Target, a Streptomyces acyltransferase (possibly a single domain of it): MSTLLIGCWSKDGATLSITASHQVADGDQAAINALTRPAFTNGANWAWEFDVDDHRRAVQRAYEENAHDDDTWVDDTAEYFEPVTY

Starting nanobody: QLQLVESGGGLVQPGGSLRLSCEASGFTIYFYTMGWYRQAPGKQRELVAFIDMFDDAKYADSVKGRFTISRDNAKNTVYLQMNSLRPEDTAIYYCAASPVYGMPGFDYWGKGTPVTVSS

This is the structural model for those sequences.
Amino acid sequence: MSTLLIGCWSKDGATLSITASHQVADGDQAAINALTRPAFTNGANWAWEFDVDDHRRAVQRAYEENAHDDDTWVDDTAEYFEPVTY
Amino acid sequence: QLQLVESGGGLVQPGGSLRLSCEASGFTIYFYTMGWYRQAPGKQRELVAFIDMFDDAKYADSVKGRFTISRDNAKNTVYLQMNSLRPEDTAIYYCAASPVYGMPGFDYWGKGTPVTVSS
């Protein structure tokens, strides 16, 4: 199982806000598209699958992958609004 | 370490075809918006086509019906099939990538592959 994170980059590119988290079968592109397309319709603009089975480990990975060169902040809002299901 | 490498450019006669390839390394293209741009001598760089993670593609009006963007996630490669080529298609063609869905500013660029359409 992998963790799909969905989120939004701020307009200035400085903050990635994580807005949803899903457990998915590794590389299940149909499942990923089914979760991601509605979110992008509702204003999300970023998604990534991480090969970890834990939401908080996935958020740490998102920070490591996206903030390694810049003053970029990853803000995990998924724990406050939409609990991980499945 | 993110890299985009274009290939497949060359010299072709008007009406001919070329297929450009862009191989990505250091990231998977699946979650990215991928695009092709071109720049002719003395002109501004212009968007040719882009494709999102859902395989939905958009094209500049000047190439609609002649060019097709596609991707192969297993090979981590994006293609531009160029048919019915015209002299005005002569340019350096660049592959670009953005992690942002929608109307992207592109963060990563290849070095370009030249295409010349001439008799």
């Amino acid at each position: 199982m992998s963790t799909l994170l969905i989120g939004c980059w701020s307009k200035d590119g400085a903050t990635l806000s994580i807005t949803a988290s899903h457990q998915v079968a590794d590389g299940d592109q149909a499942a990923i598209n089914a979760l991601t397309r509605p979110a992008f319709t509702n204003g999300a603009n970023w998604a990534w699958e991480f090969d970890v089975d834990d939401h908080r480990r996935a958020v740490q990975r998102a920070y490591e992958e996206n903030a390694h060169d810049d003053d970029t902040w990853v803000d995990d809002t998924a724990e406050y609004f939409e609990p991980v299901t499945y | 370490q993110l890299q985009l490498v274009e290939s497949g450019g060359g010299l072709v006669q008007p009406g001919g075809s070329l297929r450009l390839s862009c191989e990505a390394s250091g990231f998977t293209i699946y979650f990215y918006t991928m695009g092709w741009y071109r720049q002719a001598p003395g002109k501004q760089r212009e968007l040719v086509a882009f494709i999102d993670m859902f395989d939905d593609a958009k094209y500049a009006d000047s190439v609609k019906g002649r060019f097709t963007i596609s991707r192969d996630n297993a090979k981590n490669t994006v293609y531009l099939q160029m048919n019915s080529l015209r002299p005005e298609d002569t340019a350096i063609y660049y592959c670009a990538a953005s992690p942002v869905y929608g109307m992207p500013g592109f963060d990563y660029w290849g070095k370009g592959t030249p295409v010349t359409v001439s008799s």

The site combined a helical face of the target (Gln29, Ile32, Asn33, Thr36, Arg37, Phe40) with strand residues Leu4, Trp9 and Asn45 through Glu49. The nanobody's CDR1 lay between the helix and target Trp48, CDR2 rested along the helix, and CDR3 reached target Trp9, Phe40 and Asn45. Numbering is sequential along each chain and follows no antibody scheme. All structures and outcomes here were computed, and none was measured experimentally.

Round 1 tried M53L+P99K, and predicted binding was reduced. Binder Met53 had rested on target Thr36 and Phe40, while binder Pro99 only grazed the strand. The variant could not be placed reliably, and neither mutation could be singled out.

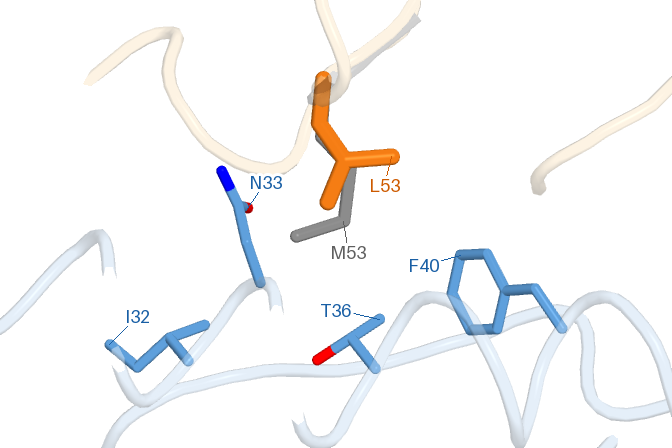
M53L is shown near target Ile32, Asn33, Thr36 and Phe40, with the old side chain gray, the new one orange and target residues blue. In every panel, a dashed line is a polar contact in that particular model; the text follows the consensus of the predictions, so the two can differ.

In round 2, Y30H+F54Y scored below the parent sequence, still the starting nanobody. Binder Tyr30 had hydrogen-bonded to target Asn33, and binder Phe54 had covered the helix from Asn33 to Phe40. No dependable pose emerged, but histidine's shorter reach or the added hydroxyl may have fitted poorly.

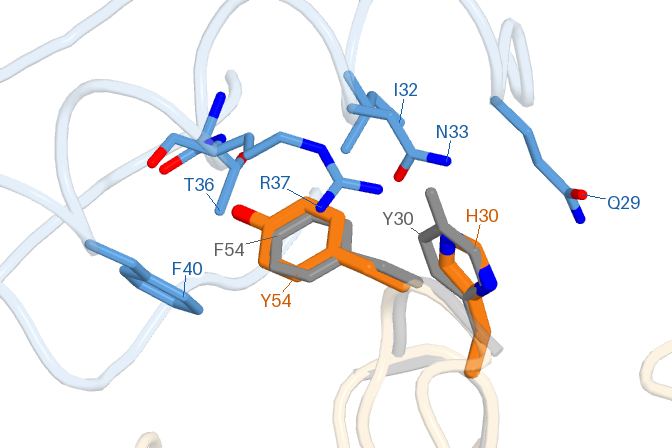
Y30H+F54Y is overlaid on the earlier pose, along the target helix from Gln29 to Phe40.

Y30D alone, in round 3, was predicted to impair binding. Besides its hydrogen bond, the tyrosine had leaned on target Gln29 and Ile32. A short, charged aspartate probably could not replace that ring, though its placement was uncertain.

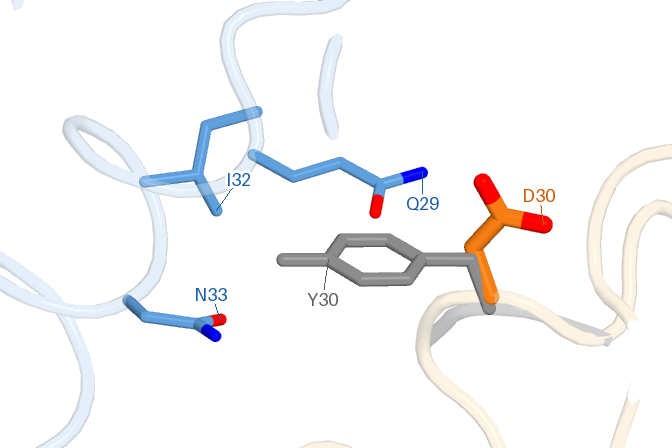
Y30D is overlaid on the earlier pose beside target Gln29, Ile32 and Asn33.

Round 4 made D56I in CDR2, which reduced predicted binding. The aspartate had formed a salt bridge with target Arg37, something isoleucine cannot do. Losing that charge pair was the likely cause, although the model settled on no pose.

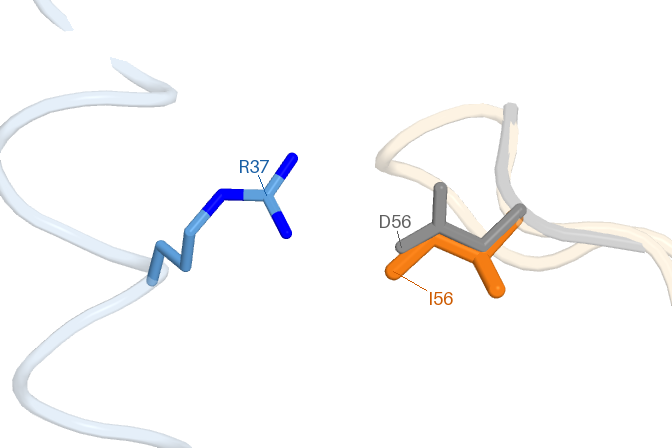
D56I is overlaid on the earlier pose next to target Arg37.

Round 5 combined Y32F+P99K+G102Y and scored below the parent sequence. Binder Tyr32 had touched target Trp48, whereas binder Pro99 and Gly102 had made little or no steady contact. Without a trustworthy pose, the cause stayed unresolved.

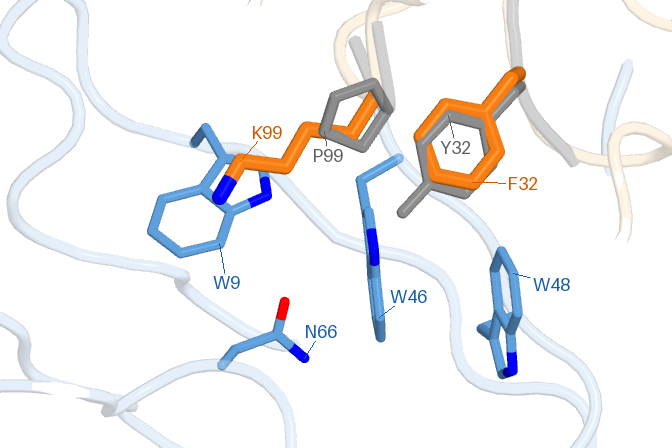
Y32F and P99K appear with target Trp9, Trp46, Trp48 and Asn66.

With Y32L in round 6, predicted binding was improved. Leucine kept the contact with target Trp48, and binder Phe27 now reached that tryptophan too. The smaller hydrophobic side chain may have let CDR1 settle more closely around the indole ring. This variant became the parent sequence.

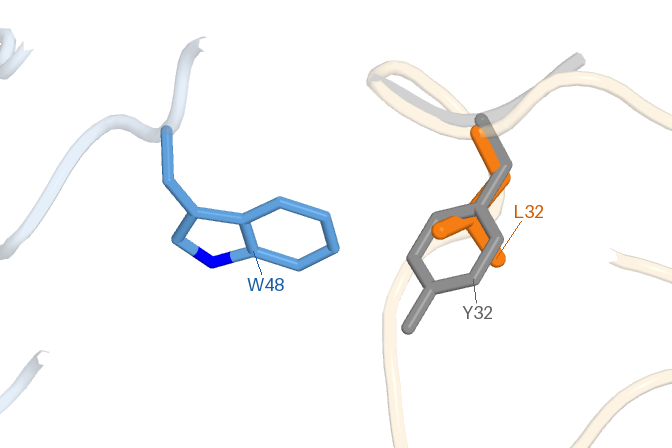
Y32L is shown against target Trp48.

Round 7, F27M+Y30F+F31L, scored far below the new parent sequence. Binder Phe27 had touched target Trp48, and binder Phe31 had nestled among target Leu4, Ile32, Ala47, Trp48 and Glu49. The mutations removed both rings, plus the binder hydroxyl available to target Asn33. Any of these losses could have mattered, and no reliable pose remained.

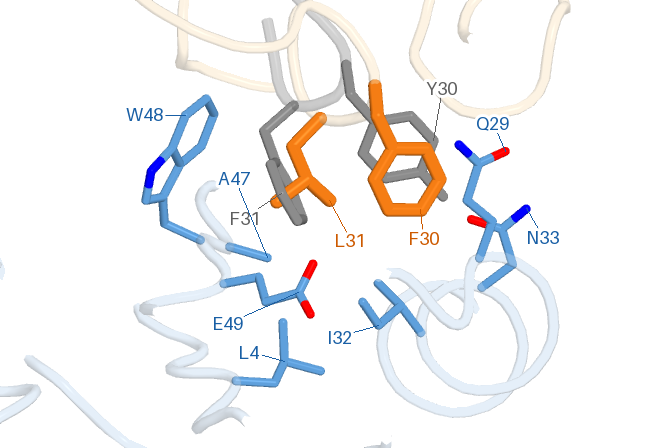
Y30F and F31L appear with target residues including Gln29, Ile32, Asn33 and Trp48.

In round 8, F31M+Y101L was predicted to impair binding severely. Binder Phe31 had filled the space between helix and strands, while binder Tyr101 had lain against target Phe40 and Asn45. The variant's position was unclear, but non-aromatic replacements plausibly covered those surfaces less well.

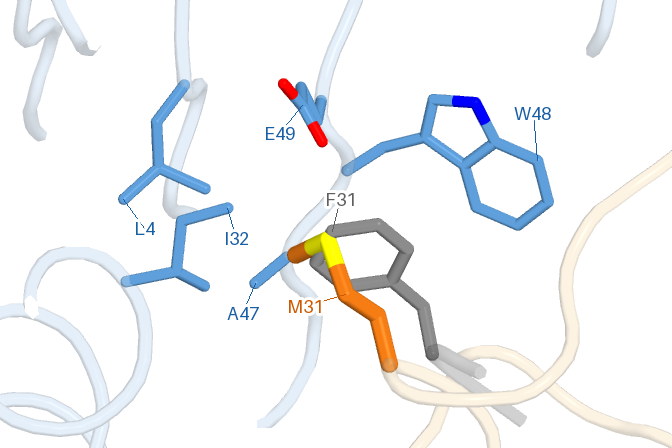
F31M is shown among target Leu4, Ile32, Ala47, Trp48 and Glu49.

Round 9 introduced F27L+P99K+V100I and scored above the parent sequence. Binder Leu27 stayed on target Trp48, and binder Ile100 kept valine's contacts with target Trp9 and Asn45. Binder Lys99 gained a hydrogen bond to target Asn66, as did binder Tyr30 to the backbone of target Gln29. Lysine's long polar side chain may have helped, but P99K had also appeared in two losing combinations and was never tested alone. All three mutations were carried forward.

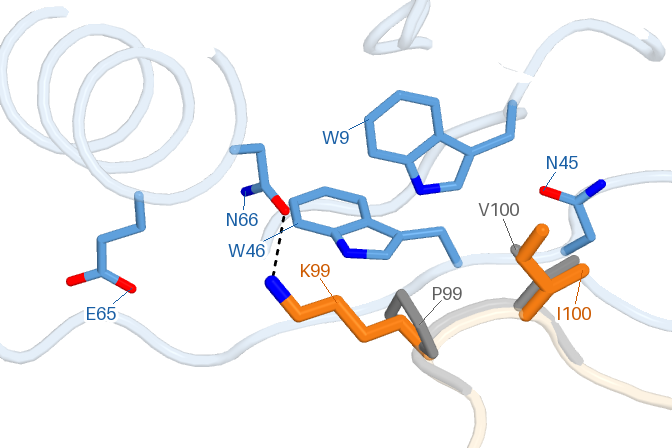
P99K and V100I appear with target Trp9, Asn45, Trp46, Glu65 and Asn66.

Predicted binding was greatly reduced by L27F+L32F in round 10. Both leucines had contacted target Trp48; afterwards binder Phe32 did, but binder Phe27 had no stable contact. Since Phe27 had reached the tryptophan when paired with Leu32, a ring at position 32 may have kept its neighbor away.

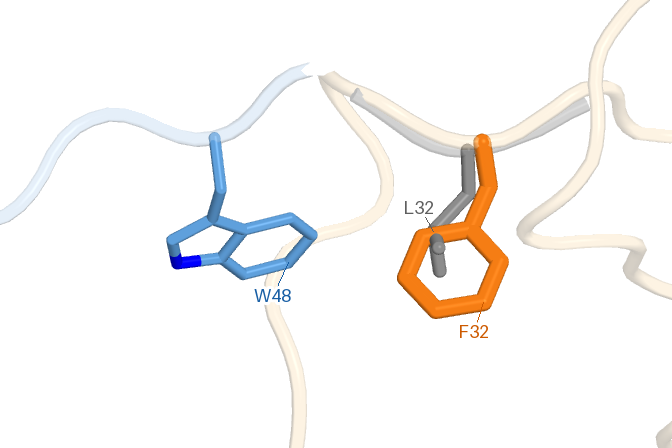
L32F is shown beside target Trp48.

Round 11 tested L27M+M53V+I100E, which scored far below the parent sequence. The original side chains had met target Trp48, Thr36 and Phe40, and Trp9 and Asn45, respectively. A charge beside target Trp9 or a shorter reach toward the helix could have been costly, but there was no credible pose to check.

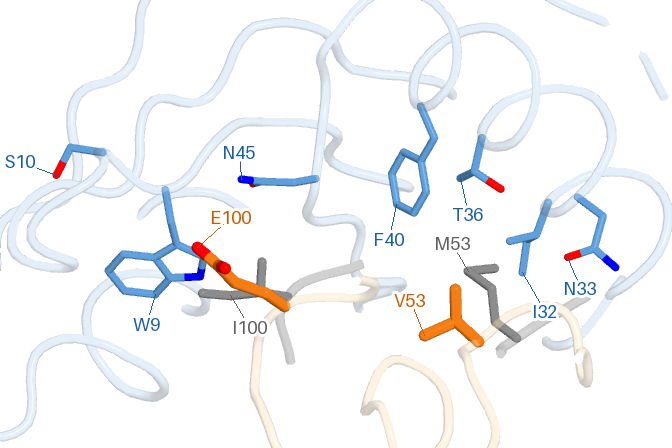
M53V and I100E appear with target residues including Trp9, Thr36, Phe40 and Asn45.

The single mutation Y101T, in round 12, sharply reduced predicted binding. Tyrosine had pressed against target Phe40 and Asn45 and made a backbone-to-backbone hydrogen bond with the latter. Threonine only brushed them and lacked the bond, and binder Ile100 lost target Asn45 as well. A short, beta-branched residue apparently could not hold this stretch of CDR3 against the strand.

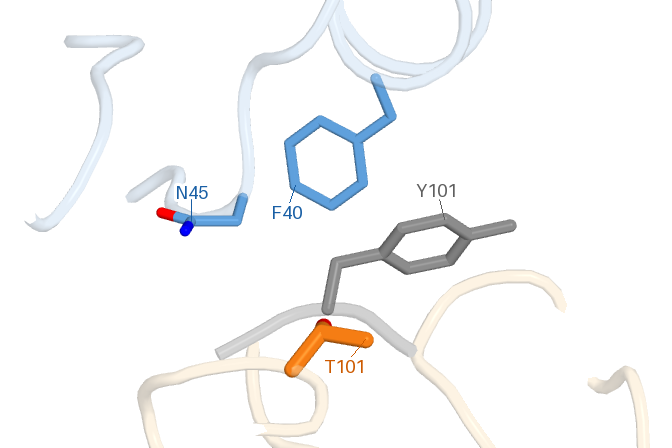
Y101T is shown with target Phe40 and Asn45.

Round 13 paired F31I+I100T and was predicted to impair binding strongly. It removed the binder ring lodged between target Ile32 and Trp48 and put a smaller, more polar residue at the position facing target Trp9. Poorer hydrophobic packing was a reasonable guess, though the complex could not be modelled with confidence.

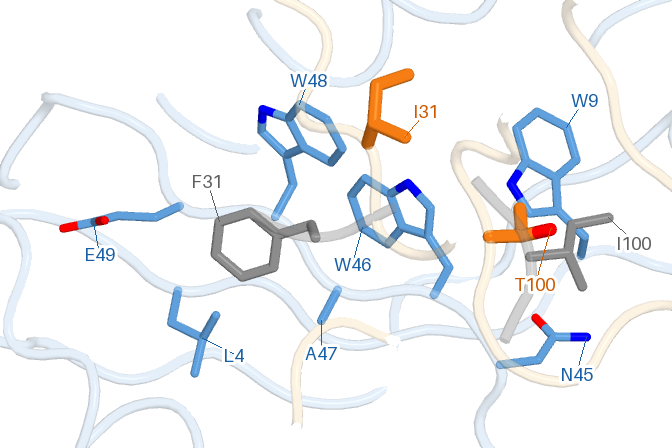
F31I+I100T is overlaid on the earlier pose near target Leu4, Trp9 and Asn45 through Glu49.

In round 14, M103D+F106R improved predicted binding. Neither original CDR3 residue had contacted the target consistently. Binder Asp103 still did not, and binder Arg106 merely skimmed target Lys11, so the contacts did not explain the gain. Both mutations joined the parent sequence.

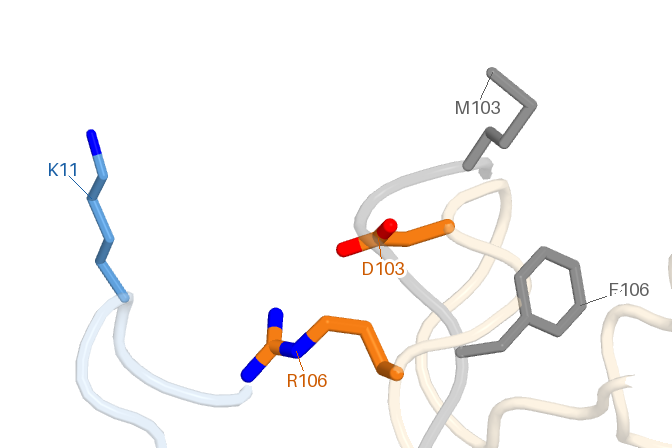
M103D+F106R is shown with target Lys11.

Round 15, I100P+D103M+R106F, scored far below that parent sequence. The pose shifted, with binder Pro100 just grazing target Trp48 where isoleucine had engaged Trp9 and Asn45. Binder Met103 now met target Trp9 and Gly13, and binder Phe106 made no lasting contact. Despite new hydrogen bonds to target Arg37 and Trp46, binder Met53 and Tyr101 both left target Phe40, and the bond to target Asn66 disappeared. Proline may have reshaped the loop, but the two reversions also undid the previous round.

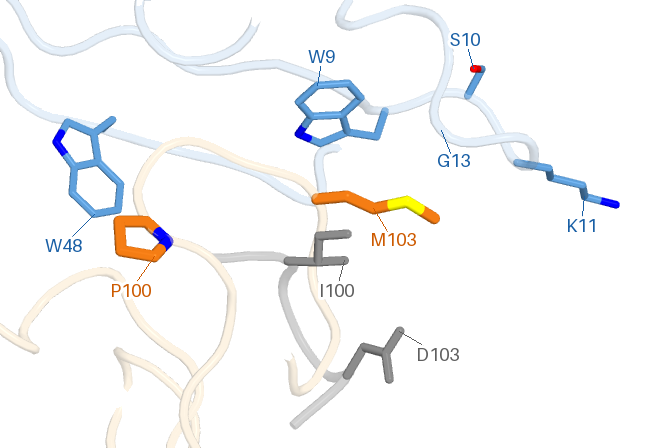
I100P and D103M appear near target Trp9, Gly13 and Trp48, with the old binder overlaid on the new pose.

F54W+Y101N reduced predicted binding in round 16. Binder Trp54 kept the helix contacts and added a hydrogen bond to target Thr36, while binder Asn101 retained tyrosine's contacts, including the backbone bond. However, binder Met53 lost target Phe40, so looser packing there may have outweighed the extra bond.

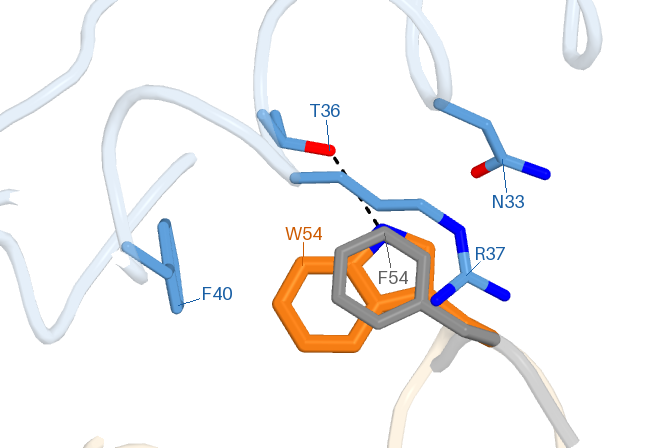
F54W is shown against target Asn33, Thr36, Arg37 and Phe40.

Round 17 brought T28F+M53W+D56W, and predicted binding was greatly reduced. Binder Thr28 had lightly touched target Trp48, binder Met53 had fitted against the helix, and binder Asp56 had paired with target Arg37. No convincing pose was found; crowding by the large rings and the missing salt bridge were both plausible causes.

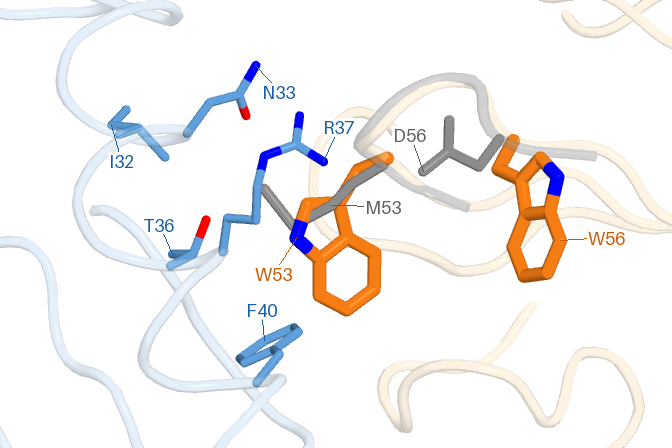
M53W and D56W appear with target Ile32, Asn33, Thr36, Arg37 and Phe40.

In round 18, L27Y+F31L scored far below the parent sequence. Binder Tyr27 still met target Trp48, but binder Leu31 kept only target Trp48 and Glu49, losing Leu4, Ile32 and Ala47. Binder Lys99 also traded its bond to target Asn66 for a salt bridge with target Glu65. An underfilled pocket seemed the likeliest explanation, although F31L was not isolated.

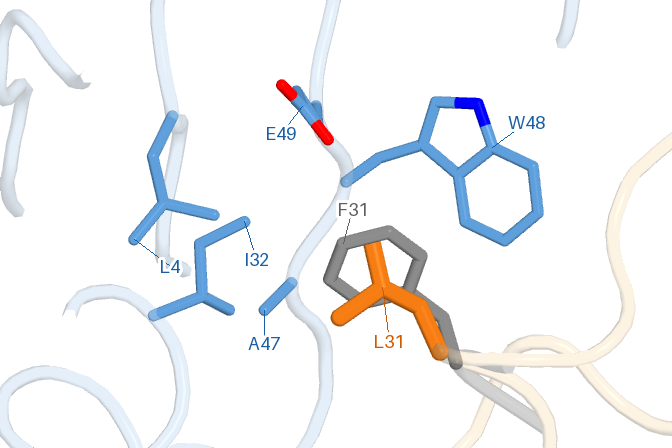
F31L is shown among target Leu4, Ile32, Ala47, Trp48 and Glu49.

The best design was the one from round 14, carrying F27L+Y32L+P99K+V100I+M103D+F106R. It scored far above the starting nanobody, with moderate confidence in its predicted interface.

Final sequence: QLQLVESGGGLVQPGGSLRLSCEASGLTIYFLTMGWYRQAPGKQRELVAFIDMFDDAKYADSVKGRFTISRDNAKNTVYLQMNSLRPEDTAIYYCAASKIYGDPGRDYWGKGTPVTVSS

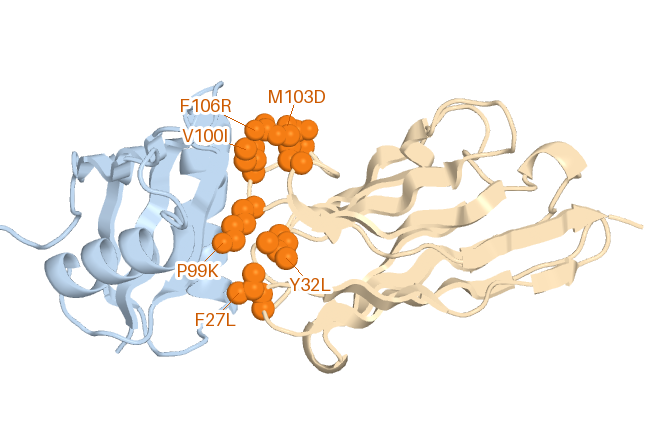
The whole final complex is shown with the target pale blue, the binder pale orange and the side chains changed from the start as orange spheres.

Overall, the predictions favored a CDR1 with compact leucines at 27 and 32 against target Trp48, Phe31 filling the pocket between helix and strands, and Tyr30 bonding to target Asn33. In CDR2 they favored hydrophobic Met53 and Phe54 along the target helix, with acidic Asp56 opposite target Arg37. In CDR3 they favored Lys99 reaching target Asn66, hydrophobic Ile100 beside target Trp9, and Tyr101 on target Phe40 with its backbone bonded to target Asn45. Binder Asp103 and Arg106 were favored as a pair, for unclear reasons.

The clearest things to avoid, each predicted to impair binding on its own, were Y30D, D56I and especially Y101T. Evidence from combined mutations also argued against replacing binder Phe31, returning a ring to position 32, putting proline or a polar residue at 100, and loading CDR2 with tryptophan.